User: The target is probable chorismate pyruvate-lyase from Gammaproteobacteria.

Target sequence: MSPHWWRWVASTDSLTARLIAAGGARRFSVRLLRQRVGYPFADEARALGIDAKRYVWQREVALCLDGSPWVVARSVAPLATLRGQRLYALGERSLGSWLFRQPGLDRRPLEVTDNLPRFIAADSLWGRRSVFRHGRLALLVQEYFLPAMADELGLPSR

Starting minibinder sequence: MKKVSKEEIFEAIVKLSFEEAKELAKLLGLDRDEEIGDSWEIAYMIIENANSEEQKKIIIEYLGL

Predicted starting complex, target first:
């Protein structure tokens, strides 16, 4: 992985804030693709330390600059851990912006992949995920960086 | 037609007994195999999964909204 990509993939701050800054004059927007309660993928259940037959809240979005998807993301949380949170009302606001405003936010170690996302038919260069904890909340966030981002920012293919 | 917010629906379902909330989920076709712990979890499932106009109508009628 190139140093340019490493700075994006390994960052510990808000990806939303980084995309806004890198986008310059481009308009940032969140496109809500899907939001529901259902079963996690087996690897998601393992990452969260839960039984795969437990219901999770699932949110899938595209993070867009001038309407072009730069990132596709899937976030999952065990339903019981959402108690006290009204994430059903988030709409097309950034989950990342909400998350990084939470006091005492804990981020578990990052995992990196060059595999394509399972939840959407999209070509991606790099993917990352980590579990965030805040109080009772456990939230797995999975983000895949798309070729449009690389093209617009002049990032290498690796 | 009066618009009812997701928050109003959520709070109304949370106030149902667990059996009433399960009955509503069944009417909506959402009574899957998964064990759900209480009406709070059912409310969350309904809000996120009941997206058809028919399901929304059932919710409004059941809750008296």
């Amino acid at each position: 992985m190139s140093p340019h990509w490493w700075r994006w993939v390994a960052s510990t701050d808000s990806l939303t804030a980084r995309l806004i800054a890198a986008g310059g004059a481009r308009r940032f927007s969140v496109r809500l693709l899907r939001q529901r309660v259902g079963y996690p993928f087996a690897d998601e259940a393992r990452a969260l330390g839960i039984d795969a037959k437990r219901y999770v809240w699932q949110r899938e979005v595209a993070l867009c600059l001038d309407g072009s998807p730069w990132v596709v993301a899937r976030s999952v949380a065990p339903l019981a851990t959402l108690r006290g949170q009204r994430l059903y009302a988030l709409g097309e606001r950034s989950l990342g912006s909400w998350l990084f405003r939470q006091p005492g936010l804990d981020r578990r170690p990052l995992e990196v992949t060059d595999n394509l996302p399972r939840f959407i038919a999209a070509d991606s260069l790099w993917g990352r995920r980590s579990v965030f904890r805040h109080g009772r909340l456990a939230l797995l966030v999975q983000e895949y960086f798309l070729p449009a981002m690389a093209d617009e920012l002049g990032l290498p293919s690796r | 037609m009066k618009k009812v917010s997701k928050e109003e629906i959520f709070e109304a379902i949370v106030k149902l007994s667990f059996e009433e909330a399960k009955e509503l989920a069944k009417l909506l076709g959402l009574d899957r195999d998964e064990e759900i712990g209480d009406s709070w979890e059912i409310a969350y499932m309904i809000i996120e999964n009941a997206n058809s106009e028919e399901q929304k109508k059932i919710i409004i009628e059941y809750l008296g909204l």

All structures and binding changes here are computed predictions, not measurements.

The first mutant is E34G, in a binder loop where the glutamate rests against target Y39 and Y55. Is it predicted to help, hurt or be neutral?

Expert: Neutral. G34 has no lasting target contact, and the binder adopts a different pose that fares about as well, so the glutamate seems dispensable. The starting design remains the parent sequence.

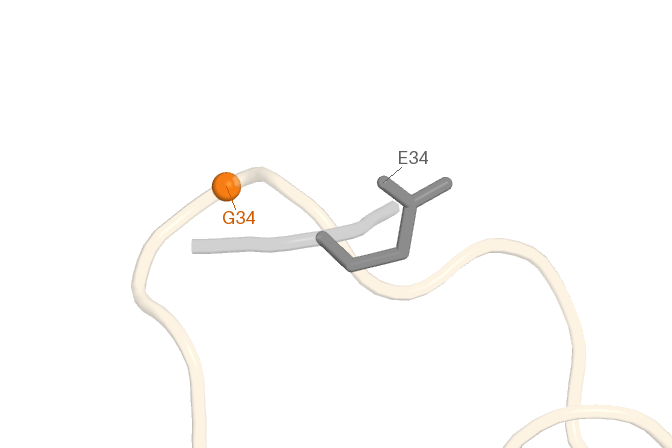
E34G, with the old binder overlaid on the new pose; old side chains are gray, new ones orange, and target residues, when close enough to appear, blue. Throughout, dashed lines are the polar contacts of just the one model drawn; the text follows the consensus of the predictions, so the two can differ.

User: Binder V14 in helix 1 has no stable target contact, while loop residue R32 lies against target Y55. Does V14I/R32K leave predicted binding intact?

Expert: Yes, and it greatly improves it in the model. I14 makes no consistent contact either, and K32 only grazes target Y39 and Y55. The contacts don't explain the gain, and neither substitution can be credited alone. This mutant becomes the parent sequence.

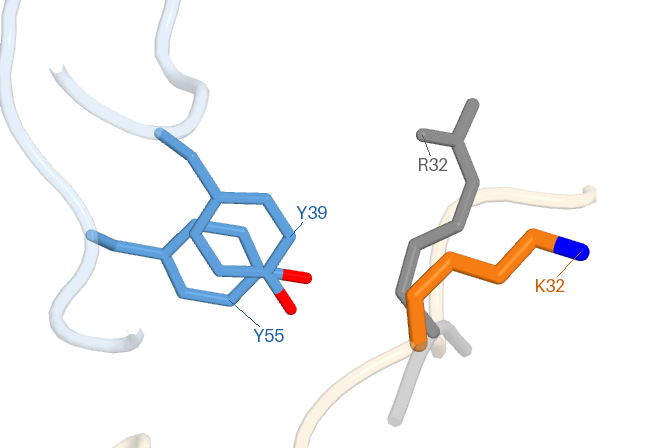
R32K beside target Y39 and Y55.

User: Binder E48 in helix 3 hydrogen-bonds to target Q35 and W57, and packs against them and R36, V37 and Y88. Does E48K do anything to binding?

Expert: Yes, it weakens predicted binding. K48 holds no contact, and the pose changes. Lysine reverses the charge and cannot accept hydrogen bonds, which probably makes it a poor partner for Q35 and W57.

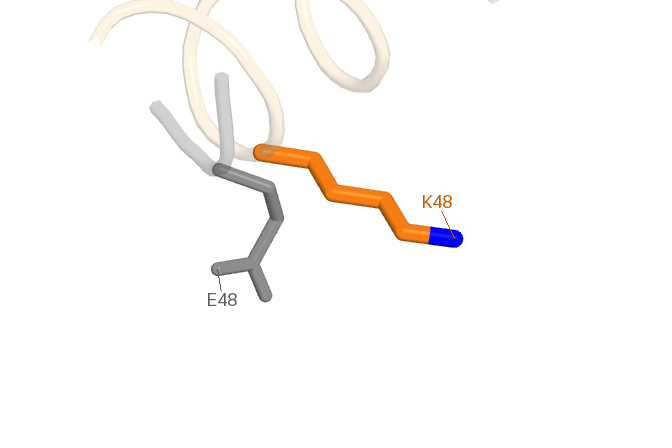
E48K, with the old binder overlaid on the new pose.

User: Binder loop residue D38 forms a salt bridge with target R83. Relative to the parent sequence, would D38T be expected to raise or lower binding?

Expert: Lower it, most likely by a lot. T38 has no stable partner, and the binder sits differently. A neutral threonine cannot replace the charge pairing, which may help set the pose.

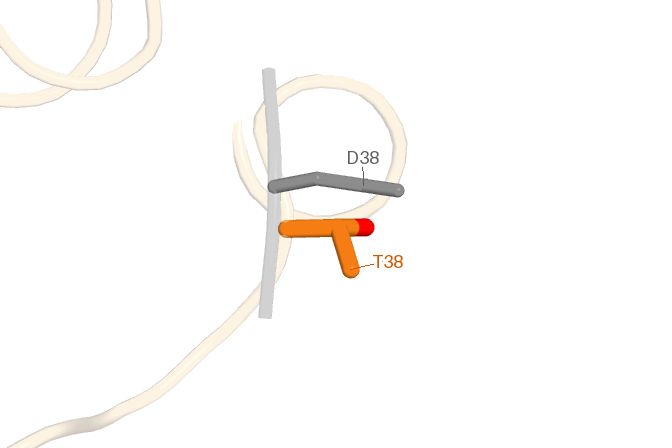
D38T, with the old binder overlaid on the new pose.

User: Binder S52 is a loop residue with no lasting target contact. Rate S52T: helps, hurts or neutral?

Expert: It helps predicted binding, although T52 has no lasting contact either. Elsewhere, binder W40 trades target L82 for G84, binder E7 loses a salt bridge to target R86, and binder Y44 loses its hydrogen bond to the target Y88 backbone. These shifts don't readily explain the improvement. S52T joins the parent sequence.

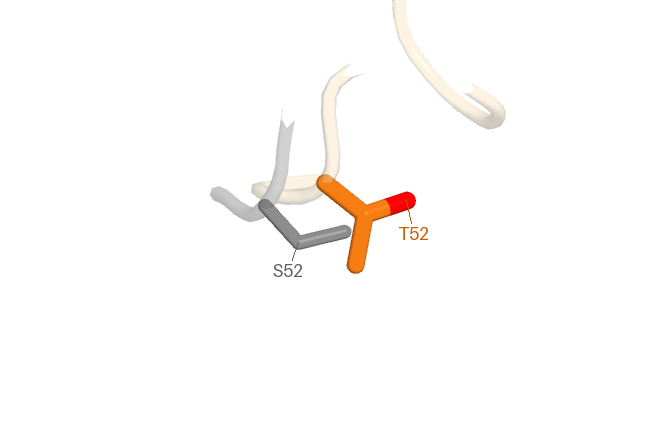
S52T, with no target residue close enough to show.

User: In helix 3, binder E41 touches target L79 and A80. Binder Y44 nestles against target W57, L79, L82 and Y88 and hydrogen-bonds to the backbone of Q85 and L87. Does E41T/Y44F leave binding intact?

Expert: No, predicted binding is severely impaired, and no reliable pose emerges. Phenylalanine lacks the hydroxyl for those backbone bonds, while threonine is shorter than glutamate and uncharged. Either change could be responsible.

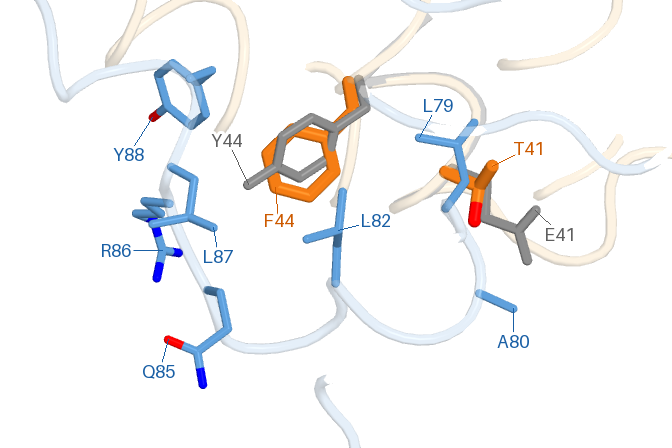
E41T/Y44F overlaid on the earlier pose, with target L79, A80, L82, Q85, L87 and Y88.

User: Binder loop residue E34 now brushes target Y39, K53 and Y55, while nearby binder I36 has no stable contact. Does E34K/I36R affect binding at all?

Expert: Yes, it sharply weakens modelled binding. Binder K34 lies against target Y55, and the new arginine finds no partner. Binder W40 moves from target G84 to L82, and binder Y44 swaps a backbone bond from target Q85 to Y88. Added positive charge near target K53 and R54 may be unfavorable, though the substitutions' effects can't be separated.

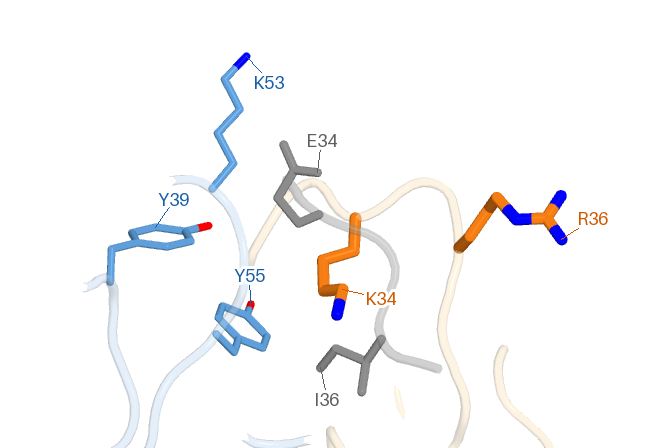
E34K/I36R with target Y39, K53 and Y55.

User: Binder I14 in helix 1 now lightly touches target R86. Would I14L be expected to raise or lower binding?

Expert: Lower it substantially, the model suggests. L14 loses that touch. Binder W40 and Y44 rearrange their contacts, with Y44 leaving target W57, and binder E41 leaves target A80. Side-chain shape here may matter indirectly, through how helix 1 supports helix 3.

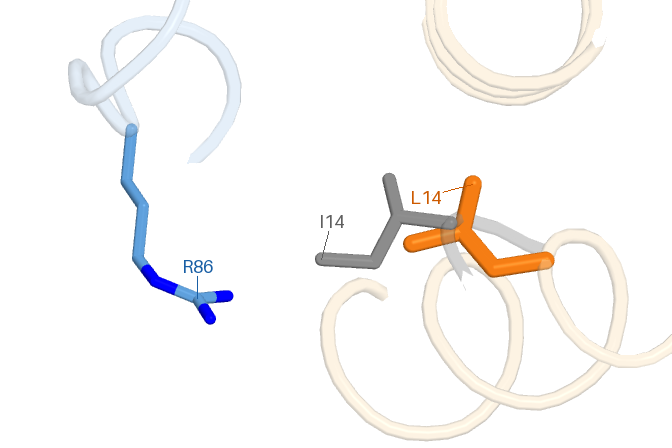
I14L near target R86.

User: Binder I36 in the loop has no firm contact, while Y44 in helix 3 engages target W57, L79, L82, Y88 and the nearby backbone. How does I36K/Y44P rate?

Expert: It badly hurts predicted binding, and the binder can't be placed with confidence. Proline removes the ring and hydroxyl and tends to disrupt helices. That is a plausible cause, although the lysine may contribute.

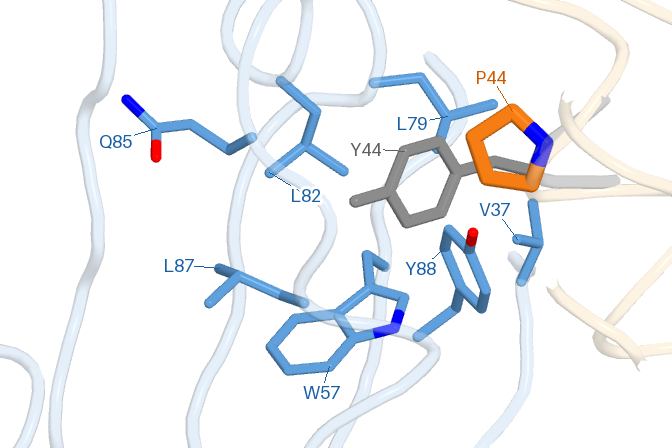
Y44P overlaid on the earlier pose, with target W57, L79, L82, Q85, L87 and Y88.

User: In helix 3, binder I47 leans on target Y88, and binder E48 hydrogen-bonds to target Q35 and W57. Does binding survive I47A/E48I intact?

Expert: No, it is predicted to fall steeply. A47 loses Y88, while I48 still touches target Q35, R36, V37 and Y88 but forms no hydrogen bonds. Binder Y44 also exchanges its backbone bonds to target Q85 and L87 for bonding to Y88. Lost packing and lost polar contacts could both matter.

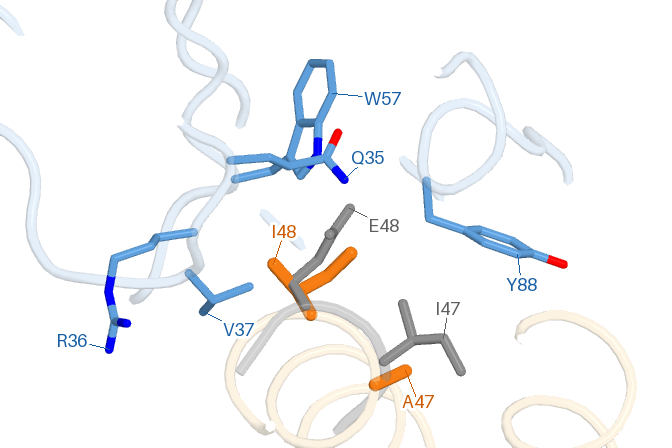
I47A/E48I with target Q35, R36, V37, W57 and Y88.

User: Binder N49 in helix 3 touches target V37 and hydrogen-bonds to its backbone. Does N49D make any difference?

Expert: Yes, computed binding is much weaker, with no dependable pose. Aspartate is similar in size but charged, and it lacks the amide hydrogen-bond donor. The V37 backbone probably needs that donor.

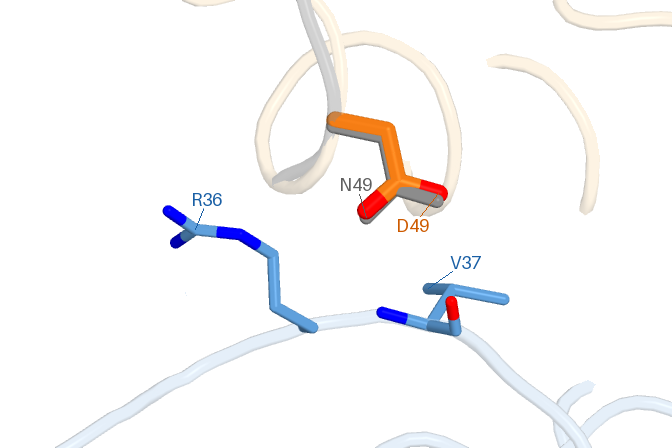
N49D overlaid on the earlier pose, with target R36 and V37.

User: Binder E41 in helix 3 sits against target L79 and A80. Relative to the parent sequence, should E41M raise or lower binding?

Expert: Lower it greatly, according to the prediction, which yields no trustworthy pose. Methionine might seem suited to those nonpolar neighbors, so the result suggests that the carboxylate contributes something beyond packing.

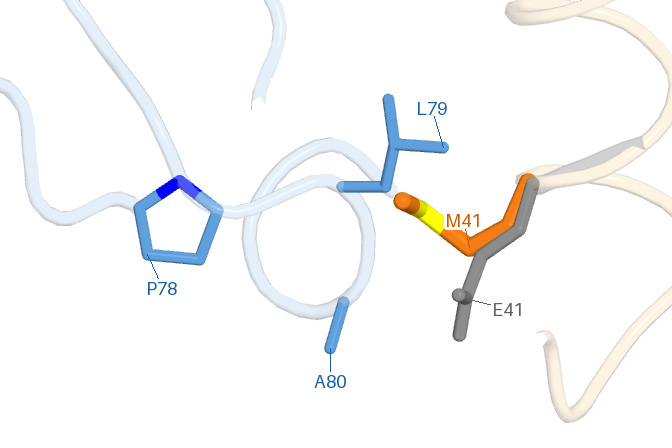
E41M overlaid on the earlier pose, with target P78, L79 and A80.

User: Binder K6 in helix 1 rests on target Y88, and binder E41 on target L79 and A80. Does K6A/E41D help, hurt or do neither?

Expert: It hurts predicted binding heavily, and the pose is again uncertain. Aspartate keeps the charge with less reach, while alanine removes most of the lysine side chain. Either shortening could cost contacts.

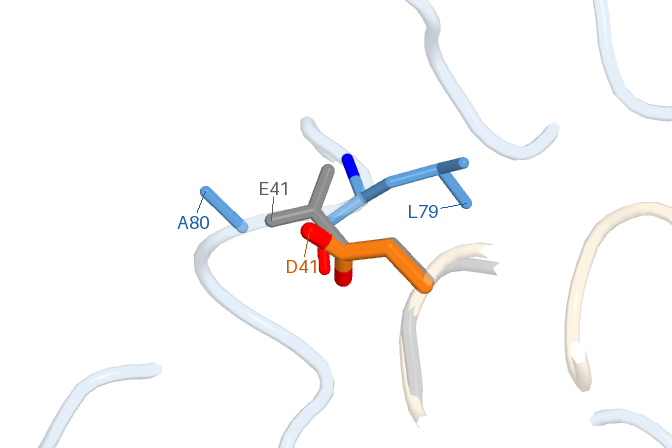
E41D overlaid on the earlier pose, with target L79 and A80.

User: Back in helix 3, binder I47 contacts target Y88, and binder E48 bonds to target Q35 and W57. Does I47M/E48L leave binding intact?

Expert: No, it impairs modelled binding. M47 keeps Y88, L48 preserves the glutamate's packing partners, and binder F10 gains contact with target R86. The hydrogen bonds to Q35 and W57 disappear, which is a likely cause, though an effect of methionine can't be excluded.

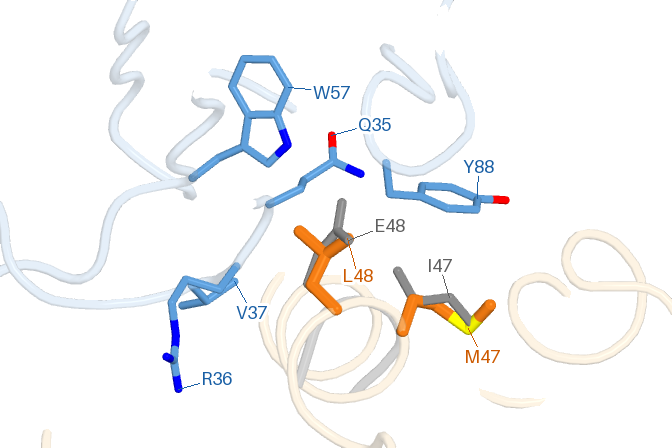
I47M/E48L with target Q35, R36, V37, W57 and Y88.

User: Binder loop residue I36 has no consistent target contact in the parent sequence. Does I36F do anything to binding?

Expert: Yes, it strengthens predicted binding. F36 settles against target Y55, probably because the larger aromatic side chain can reach a ring that isoleucine no longer engages. I36F is carried into the parent sequence.

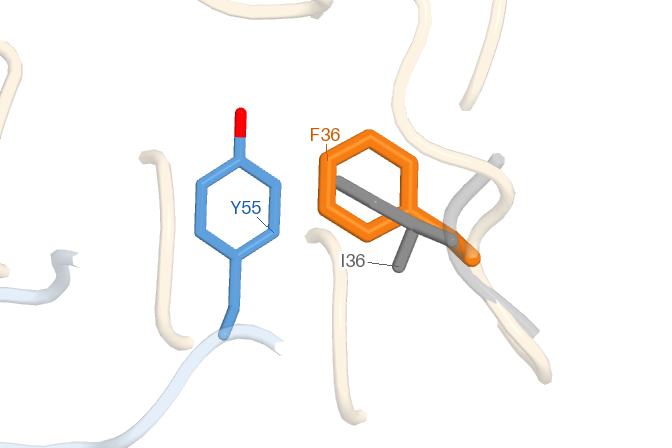
I36F beside target Y55.

User: Binder K6 in helix 1 now only skims target Y88. Binder Y44 still contacts target W57, L79, L82 and Y88 and bonds to the backbone of Q85 and L87. Would K6A/Y44A be expected to raise or lower binding?

Expert: Lower it, most likely by a wide margin. The binder takes another pose, with A6 against target Y55 and A44 touching only target L79. Losing the tyrosine's packing and hydrogen bonds seems the likelier cause, but this mutant doesn't isolate it.

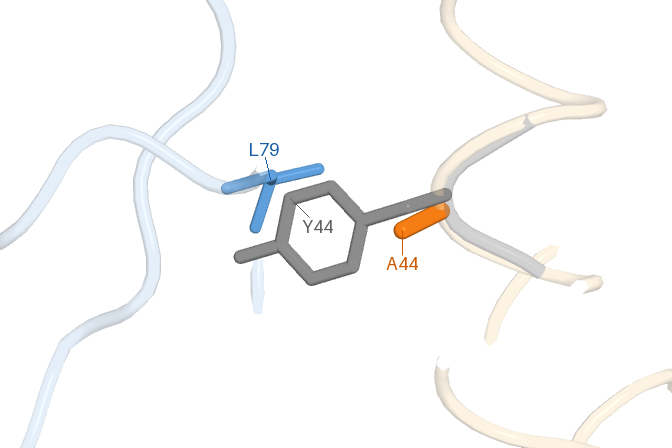
Y44A near target L79, with the old binder overlaid on the new pose.

User: Binder E41 now forms a salt bridge with target R54 as well as touching L79 and A80. Rate E41D alone: helps, hurts or neutral?

Expert: It hurts predicted binding. D41 keeps L79 but loses R54 and A80. With the charge unchanged, glutamate's extra length appears to matter. The drop is smaller than for K6A/E41D, though the parent sequences differ.

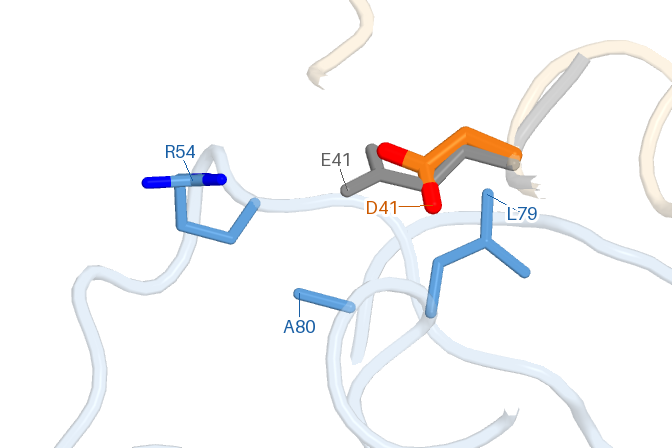
E41D with target R54, L79 and A80.

User: Binder N49 still touches target V37 and bonds to its backbone. Does N49F leave binding intact?

Expert: No, predicted binding suffers greatly. F49 contacts target V37 and Y55, but the hydrogen bond is gone and the pose shifts. Binder F36, E41 and M45 lose target Y55, A80 and V37, respectively. Together with N49D, this suggests that the site favors a compact hydrogen-bond donor.

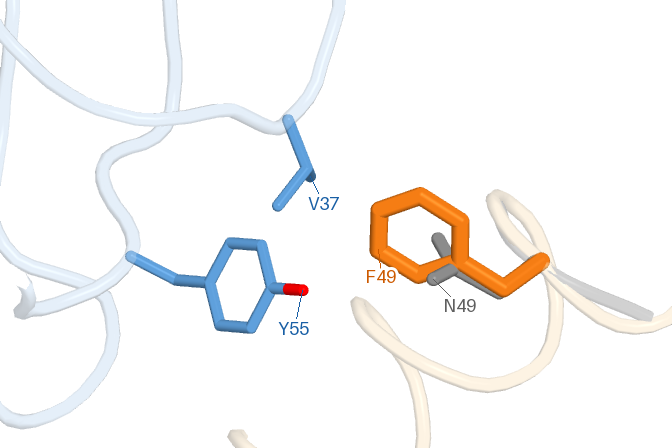
N49F with target V37 and Y55, the old binder overlaid on the new pose.

User: Which design comes out best overall?

Expert: The V14I/R32K/I36F/S52T mutant, which has a confidently modelled interface and is predicted to bind far better than the starting design.

Its sequence is: MKKVSKEEIFEAIIKLSFEEAKELAKLLGLDKDEEFGDSWEIAYMIIENANTEEQKKIIIEYLGL

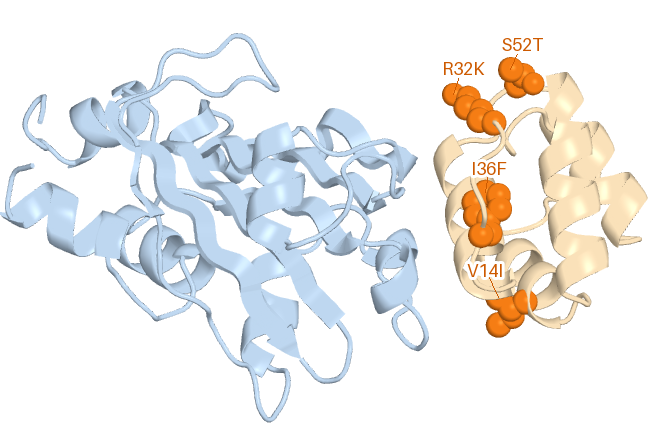
The final complex, with the target pale blue, the binder pale orange and side chains that differ from the start as orange spheres.

User: What does this target want from a binder?

Expert: The predictions favor an interface carried by binder helix 3, combining packing with specific polar contacts. Glutamate at 41 has the charge and length to reach target R54 while lying against L79 and A80. Glutamate at 48 hydrogen-bonds to target Q35 and W57, and asparagine at 49 to the target V37 backbone. Tyrosine at 44 fits among target W57, L79, L82 and Y88 and bonds to the nearby backbone, although it is only ever replaced alongside another substitution.

Around that core, the predictions favor aspartate at binder position 38 for target R83 and phenylalanine at 36 for target Y55. Binder F10 and I47 cover target Y88, and binder E11, W40 and M45 add further contacts, but none of these is varied alone. The binder's I14/K32 pair and T52 are also favored, for reasons the contacts leave unclear.

The predictions disfavor trading the polar side chains at 41, 48 or 49 for hydrophobic ones, removing the charge at 38 or reversing it at 48, and making 34 and 36 both positive. They also warn against assuming that a conservative substitution is safe, since I14L, E41D and N49D all lower modelled binding.